The target is the SprT-like domain-containing protein from Jiulongibacter sediminis.

Target sequence: MTSKEILEDLRQSFLREQKALGIHTALGSLLRTFELSHPNFEGFIFRPAETKSLVLTTEGKFGVDDKQQIRVPENILDFPLSYTIHLLFHEFIHIRQRATPNFSASRPLREFEAYFAGLFSPNRPVIPLSEHLREQFLAAIEKYYQQMTEEEKATVQDKYDLAQKRWPESGDPRFLT

Starting minibinder sequence: SVMTVPEKRRRAYRLALKLGEQNDKATMERPKKLLKRTGGISRMTDAELDEVLALMKEVKDAQ

Computed backbone of the complex, before any changes:
Amino acid sequence: MTSKEILEDLRQSFLREQKALGIHTALGSLLRTFELSHPNFEGFIFRPAETKSLVLTTEGKFGVDDKQQIRVPENILDFPLSYTIHLLFHEFIHIRQRATPNFSASRPLREFEAYFAGLFSPNRPVIPLSEHLREQFLAAIEKYYQQMTEEEKATVQDKYDLAQKRWPESGDPRFLT
Amino acid sequence: SVMTVPEKRRRAYRLALKLGEQNDKATMERPKKLLKRTGGISRMTDAELDEVLALMKEVKDAQ
């Protein structure tokens, strides 16, 4: 079985769980499978079904102990897991950012760091990033870098330079944790 | 201490995704045969999960 077939089998398993036990239980199983967690994460809130694109947002106040929810479309399990898992990882980076003491990074810096982690973090999901999604993440990195102040750019210059090379850990499917 | 069926299944998915991207077709032949025979990890019994985990551990340990 290819990774695509394995992920499709898993998606169907979550859909069966949703039917039997509800969406919250199914998404809980998804998070456990991909080891996505944070003490401040409090669950999902739902918006109406989406047909074109998958948009996830982290909802909550910024603060070390403030609870966070992820807003997702009610048909989230209709989307390929390869997209869904990478987008959820991105939102969990935002949850970690919000829980950091004295966190004050601007939105461009926060988004840059989350997209960068999605490409290069050793803790990123053990799932191939499609070329299309990789290009979207690299474009987002460029976009948010250009929105930064010069002071902010200096703090991430090494990461930006790495992303410009499109190398090396971004191509490694191995997930060590 | 004893891994539950859901925990075995989650681990089987993680290993299958990791090893499937890292190894050639011949190396993965035995785990893939079991996956095809059972209809996939989601349909495996407790004993079949133990078997596939053992096969995939052999592949991992050979690296």

All structures and binding outcomes here are computed predictions, and none has been measured experimentally.

## Candidate 1: Glu21Leu

The predicted binding outlook for Glu21Leu is neutral. In the binder's first helix, Glu21 hydrogen-bonds to target Ser3 and rests against target Pro128. Leucine keeps only the Pro128 contact, which suggests that glutamate's hydrogen bond contributes little on balance. The starting design remains the reference, the best design so far and the basis for the next candidate.

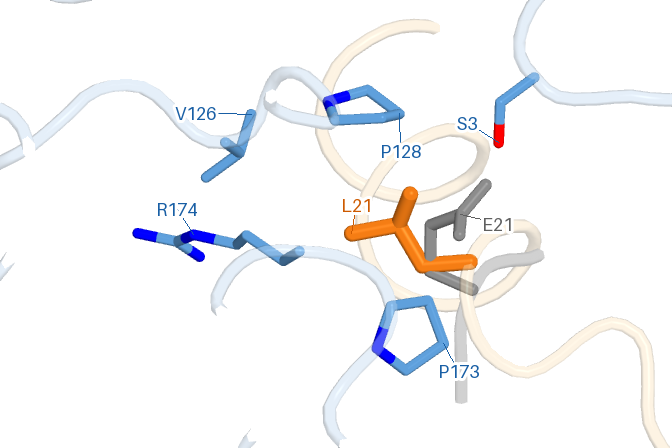
Glu21Leu near target Ser3, Val126 and Pro128, with the old side chain gray, the new one orange and target residues blue. These views use one predicted model apiece and draw its polar contacts as dashes; only those that persist from model to model count as bonds in the text.

## Candidate 2: Leu17Asn

The Leu17Asn variant has a far lower predicted affinity than the reference. Leu17, also in the first helix, nestles among target Ser3, Ile6, Leu7 and Phe34. With asparagine, the binder cannot be placed reliably, probably because this largely hydrophobic patch offers an amide few hydrogen-bonding partners. Leucine stays.

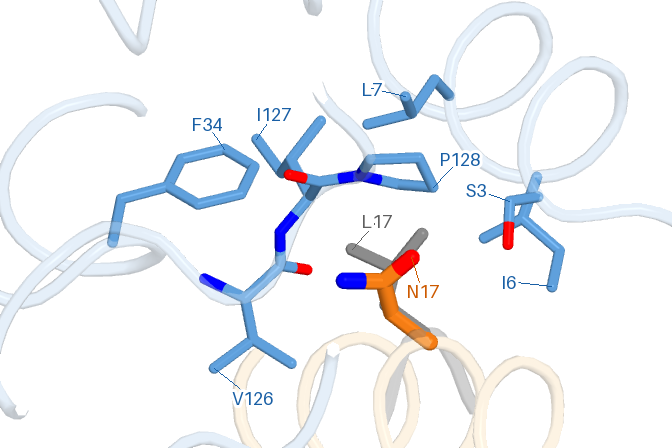
Leu17Asn, laid onto the reference's pose, near target Ile6, Leu7 and Phe34.

## Candidate 3: Gln22Pro

When Gln22Pro is applied, modelled binding weakens. Neither residue touches the target consistently, yet the binder moves, and its Arg10 leaves target Arg32 and Thr33 for Leu10 and Ser13. Proline lacks a backbone amide hydrogen and may distort the first helix. The replacement is dropped.

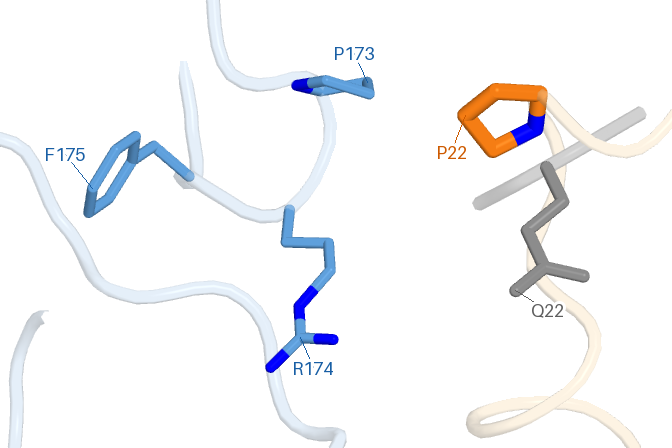
Gln22Pro near target Pro173, Arg174 and Phe175.

## Candidate 4: Glu21Asp

The Glu21Asp variant is predicted to engage the target more strongly. Aspartate hydrogen-bonds to both the side chain and the backbone of target Ser3, while the Pro128 contact disappears, as does that between binder Lys18 and target Val126. The shorter side chain seems to position its carboxylate better at the start of the target's helix. This candidate becomes the reference.

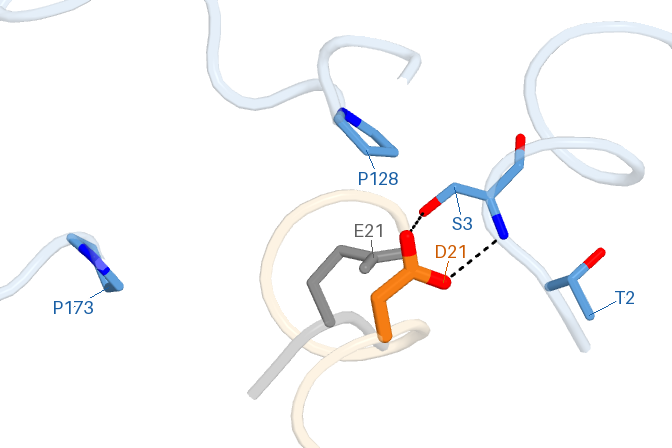
Glu21Asp near target Thr2, Ser3 and Pro128.

## Candidate 5: Leu17Val

As for Leu17Val, the binder is predicted to bind far worse. No dependable arrangement of the complex emerges, although valine is nonpolar. Being shorter and branched near the backbone, it probably cannot fill the space among target Ile6, Leu7 and Phe34. Taken with asparagine, this suggests that both shape and hydrophobicity matter, and Leu17 is retained.

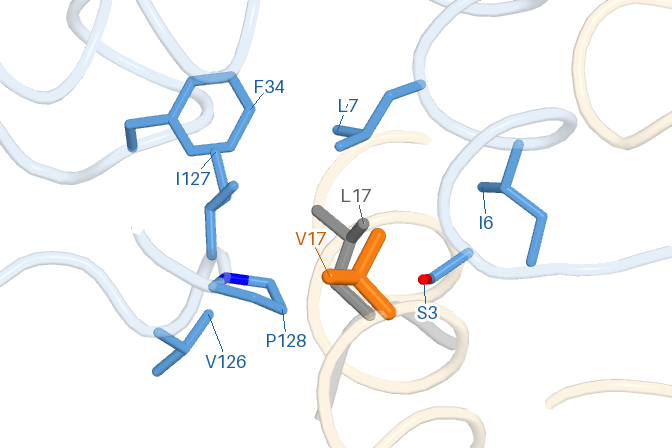
Leu17Val near target Ile6, Leu7 and Phe34.

## Candidate 6: Gly20Ile

The computed binding outlook for Gly20Ile is positive. Gly20, in the first helix, only grazes target Met1, whereas isoleucine lies against Met1, Ser3 and Ile6. Binder Arg14 also gains a salt bridge to target Glu35. The new side chain plausibly fills a gap and extends the hydrophobic contact beside Leu17. Ile20 joins Asp21 in the reference.

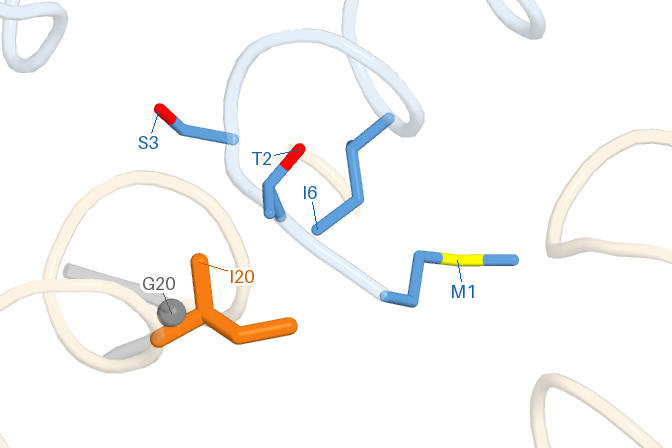
Gly20Ile near target Met1, Thr2, Ser3 and Ile6.

## Candidate 7: Arg37Glu

Arg37Glu gives a lower predicted affinity than the reference. Position 37, in the binder's second helix, has no lasting contact with the target as either residue. The contacts therefore do not explain the loss, though reversing a charge could affect the binder's own fold or its long-range electrostatics. Arginine is kept.

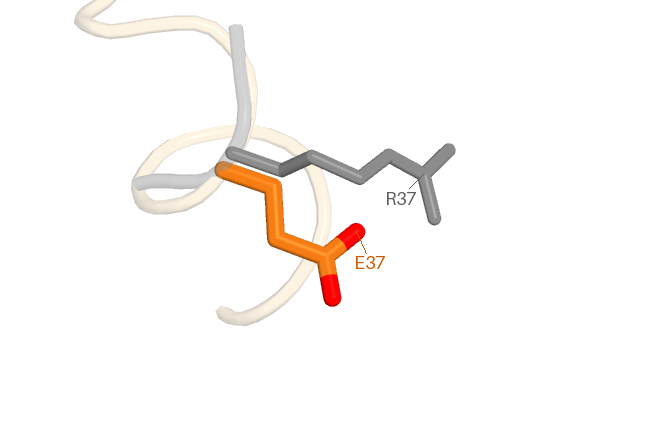
Lys-free view aside, this close-up shows Arg37Glu, with no target residue near enough to draw.

## Candidate 8: Lys60Arg

With Lys60Arg, predicted binding is essentially unchanged. This position in the binder's third helix stays clear of the target before and after, and the replacement preserves its positive charge. The reference stands.

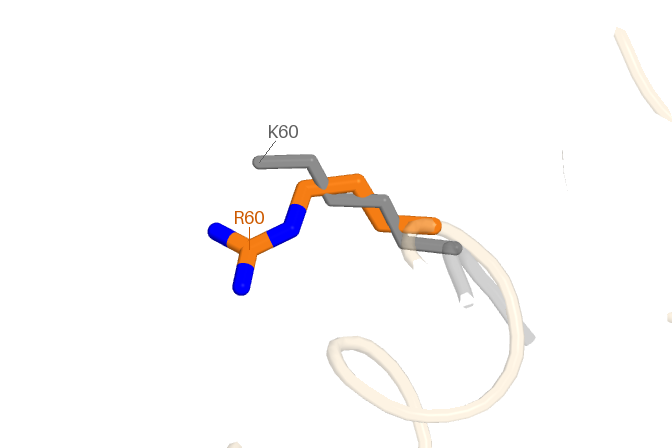
Lys60Arg, with no target residue within drawing range.

## Candidate 9: Ile20Asp

The Ile20Asp variant's modelled engagement with the target fades sharply. Aspartate trades isoleucine's snug contact with target Met1, Ser3 and Ile6 for hydrogen bonds to the side chain and backbone of Ser3. Binder Asp21 loses a bond to that same serine. The adjacent carboxylates appear to compete for one partner while leaving nonpolar surface uncovered. Ile20 remains.

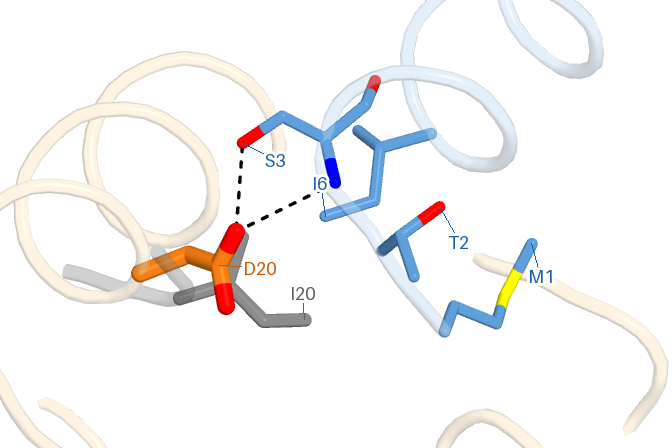
Ile20Asp near target Met1, Ser3 and Ile6.

## Candidate 10: Tyr13Pro

With Tyr13Pro, the binder ends up far worse in predicted binding. Tyr13 lays its ring against target Ile6 and Leu10 and hydrogen-bonds to Asp9, while proline keeps only Leu10. Further along the first helix, Ile20 loses target Ser3 and Ile6, and Asp21 loses a bond to Ser3. Both the missing ring and a disturbed helix may contribute, and the candidate is set aside.

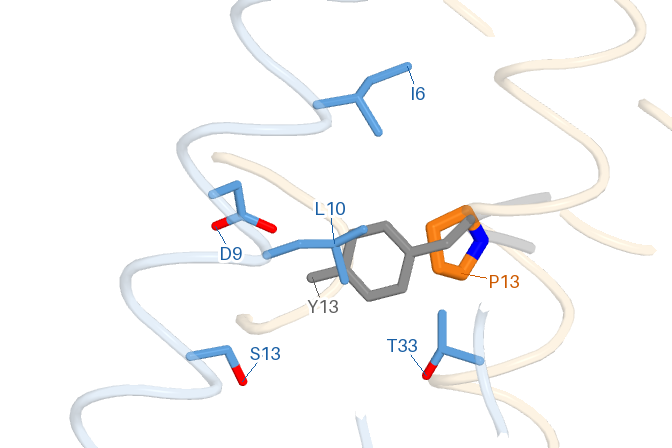
Tyr13Pro near target Ile6, Asp9 and Leu10.

## Candidate 11: Arg14Tyr

The predicted binding outlook for Arg14Tyr is negative. From the first helix, Arg14 hydrogen-bonds to the backbone of target Thr33 and forms a salt bridge with Glu35. Tyrosine touches Thr33, Phe34 and Glu35 and hydrogen-bonds to the last, but supplies neither the charge nor the backbone bond. The binder also repositions, with Leu17 losing target Phe34 and Arg10 turning toward target Leu10 and Ser13. Arginine seems the better complement to this acidic spot and is kept.

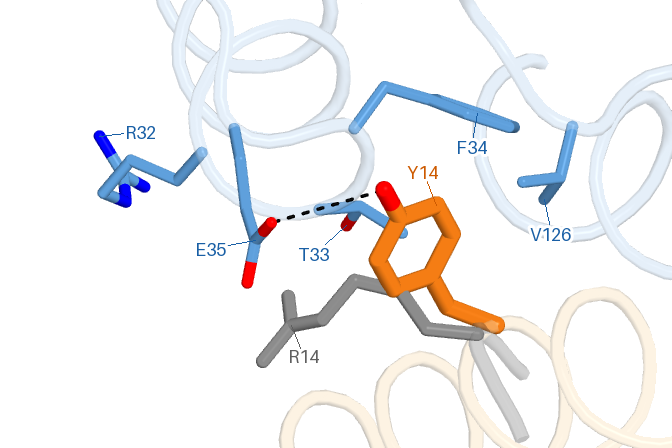
Arg14Tyr near target Thr33, Phe34 and Glu35.

## Candidate 12: Ile20Asn

Predicted affinity for Ile20Asn is far below that of the reference. Asparagine hydrogen-bonds to target Ser3 and the Met1 backbone but gives up isoleucine's nonpolar contacts. Binder Asp21 again loses a bond to Ser3, and the binder settles differently, with Arg10 moving away from target Arg32. Since a neutral amide also fares badly, charge alone is unlikely to explain the aspartate result. Ile20 is retained.

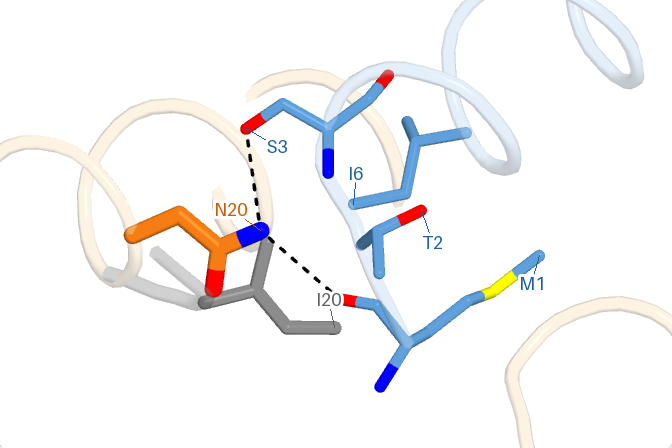
Ile20Asn near target Met1, Ser3 and Ile6.

## Candidate 13: Arg10Tyr

When Arg10Tyr is applied, binding is expected to weaken greatly. Arg10, in the first helix, lies against target Arg32 and Thr33, despite sharing a positive charge with the former. Tyrosine keeps both neighbors, removes the apparent repulsion and adds a hydrogen bond to target Ser29. These contacts look favorable and leave the loss unexplained. The reference keeps Arg10.

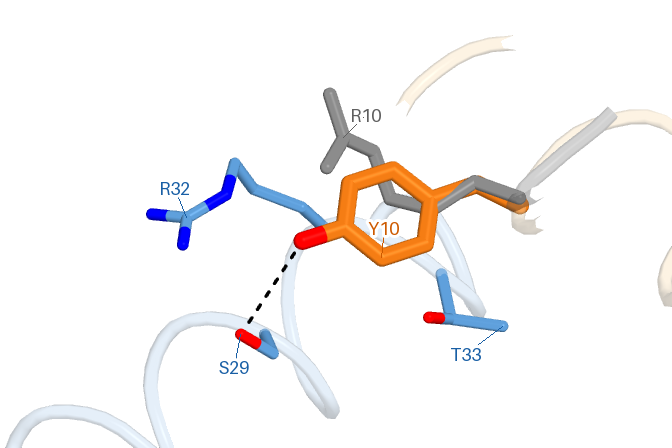
Arg10Tyr near target Ser29, Arg32 and Thr33.

## Candidate 14: Ile41Asn

The Ile41Asn variant's predicted engagement drops steeply, and its placement on the target becomes uncertain. Ile41 lies in a binder loop and has only marginal contact with target Asp9, too little to account for the result. Its side chain may instead anchor the loop within the binder, holding neighboring Ser42 toward the target. Isoleucine stays.

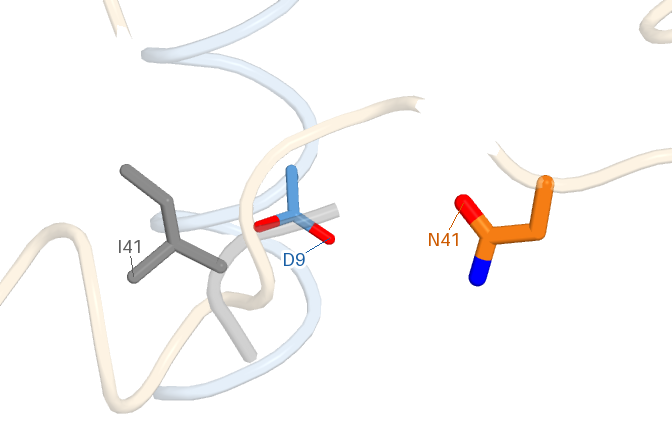
Ile41Asn, overlaid on the reference's pose, near target Asp9.

## Candidate 15: Arg43Lys

As for Arg43Lys, the binder is predicted to bind about as well as before. Arg43, in the same loop, sits near the positive charge of target Arg16, whereas lysine makes no persistent contact. Binder Ile20 additionally reaches target Thr2. Neither difference appears to matter much, and the reference is unchanged.

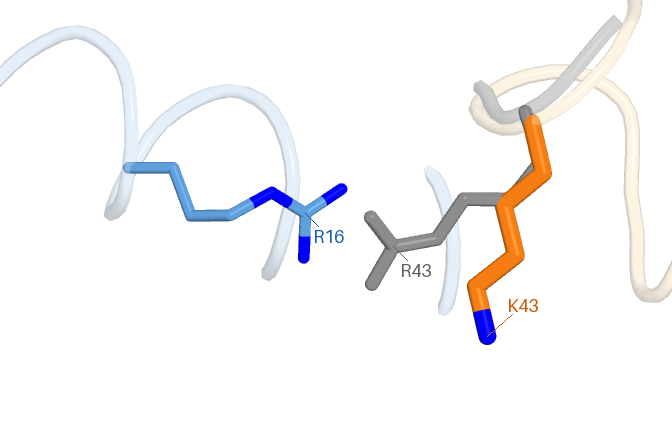
Arg43Lys near target Arg16.

## Candidate 16: Leu35Ile

The computed binding outlook for Leu35Ile is positive. Both residues touch target Met1 from the binder's second helix, and Ile20 gains contact with target Thr2. That contact also appears with Arg43Lys, without benefit, so it is a doubtful explanation. Isoleucine's different branching may fit better around Met1, although the contacts do not establish this. The replacement is adopted.

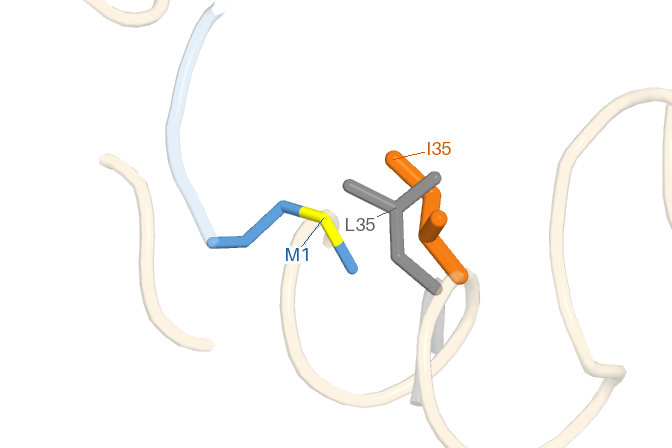
Leu35Ile near target Met1.

## What the predictions favor

The best design combines Gly20Ile, Glu21Asp and Leu35Ile. It has a confidently modelled interface and is predicted to bind far better than the starting design.

Final sequence: SVMTVPEKRRRAYRLALKLIDQNDKATMERPKKLIKRTGGISRMTDAELDEVLALMKEVKDAQ

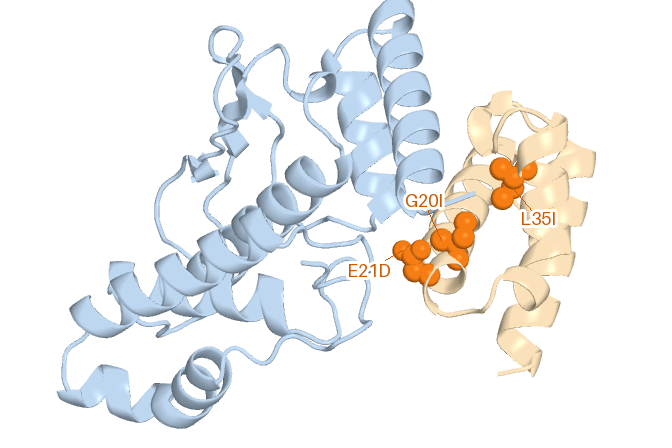
The final complex, with the target pale blue, the binder pale orange and the side chains that differ from the start as orange spheres.

The predictions favor a binder whose first helix presents nonpolar side chains to the target's N-terminal helix and Phe34. Leucine at binder position 17 and isoleucine at 20 cover the patch around target Ile6, and Tyr13 extends that cover to Leu10 while bonding to Asp9. From the second helix, Ile35 and Lys32 meet target Met1.

Around this core, the predictions favor a short acidic side chain at binder position 21 for target Ser3, and arginine at 14 for target Glu35 and the Thr33 backbone. Arg10 and Ile41 are worth preserving, although their contacts do not show why. In the modelled loop, the Ile41 backbone bonds to target Asp9, and Ser42, never replaced here, bonds to Asp9 and Arg16. Positions 43 and 60 tolerate an exchange between lysine and arginine.

The predictions disfavor polar residues at binder positions 17, 20 and 41, the smaller valine at 17, tyrosine at 10 or 14, glutamate at 37 and proline within the first helix. At position 20 in particular, new hydrogen bonds do not make up for the loss of a well-fitted hydrophobic side chain.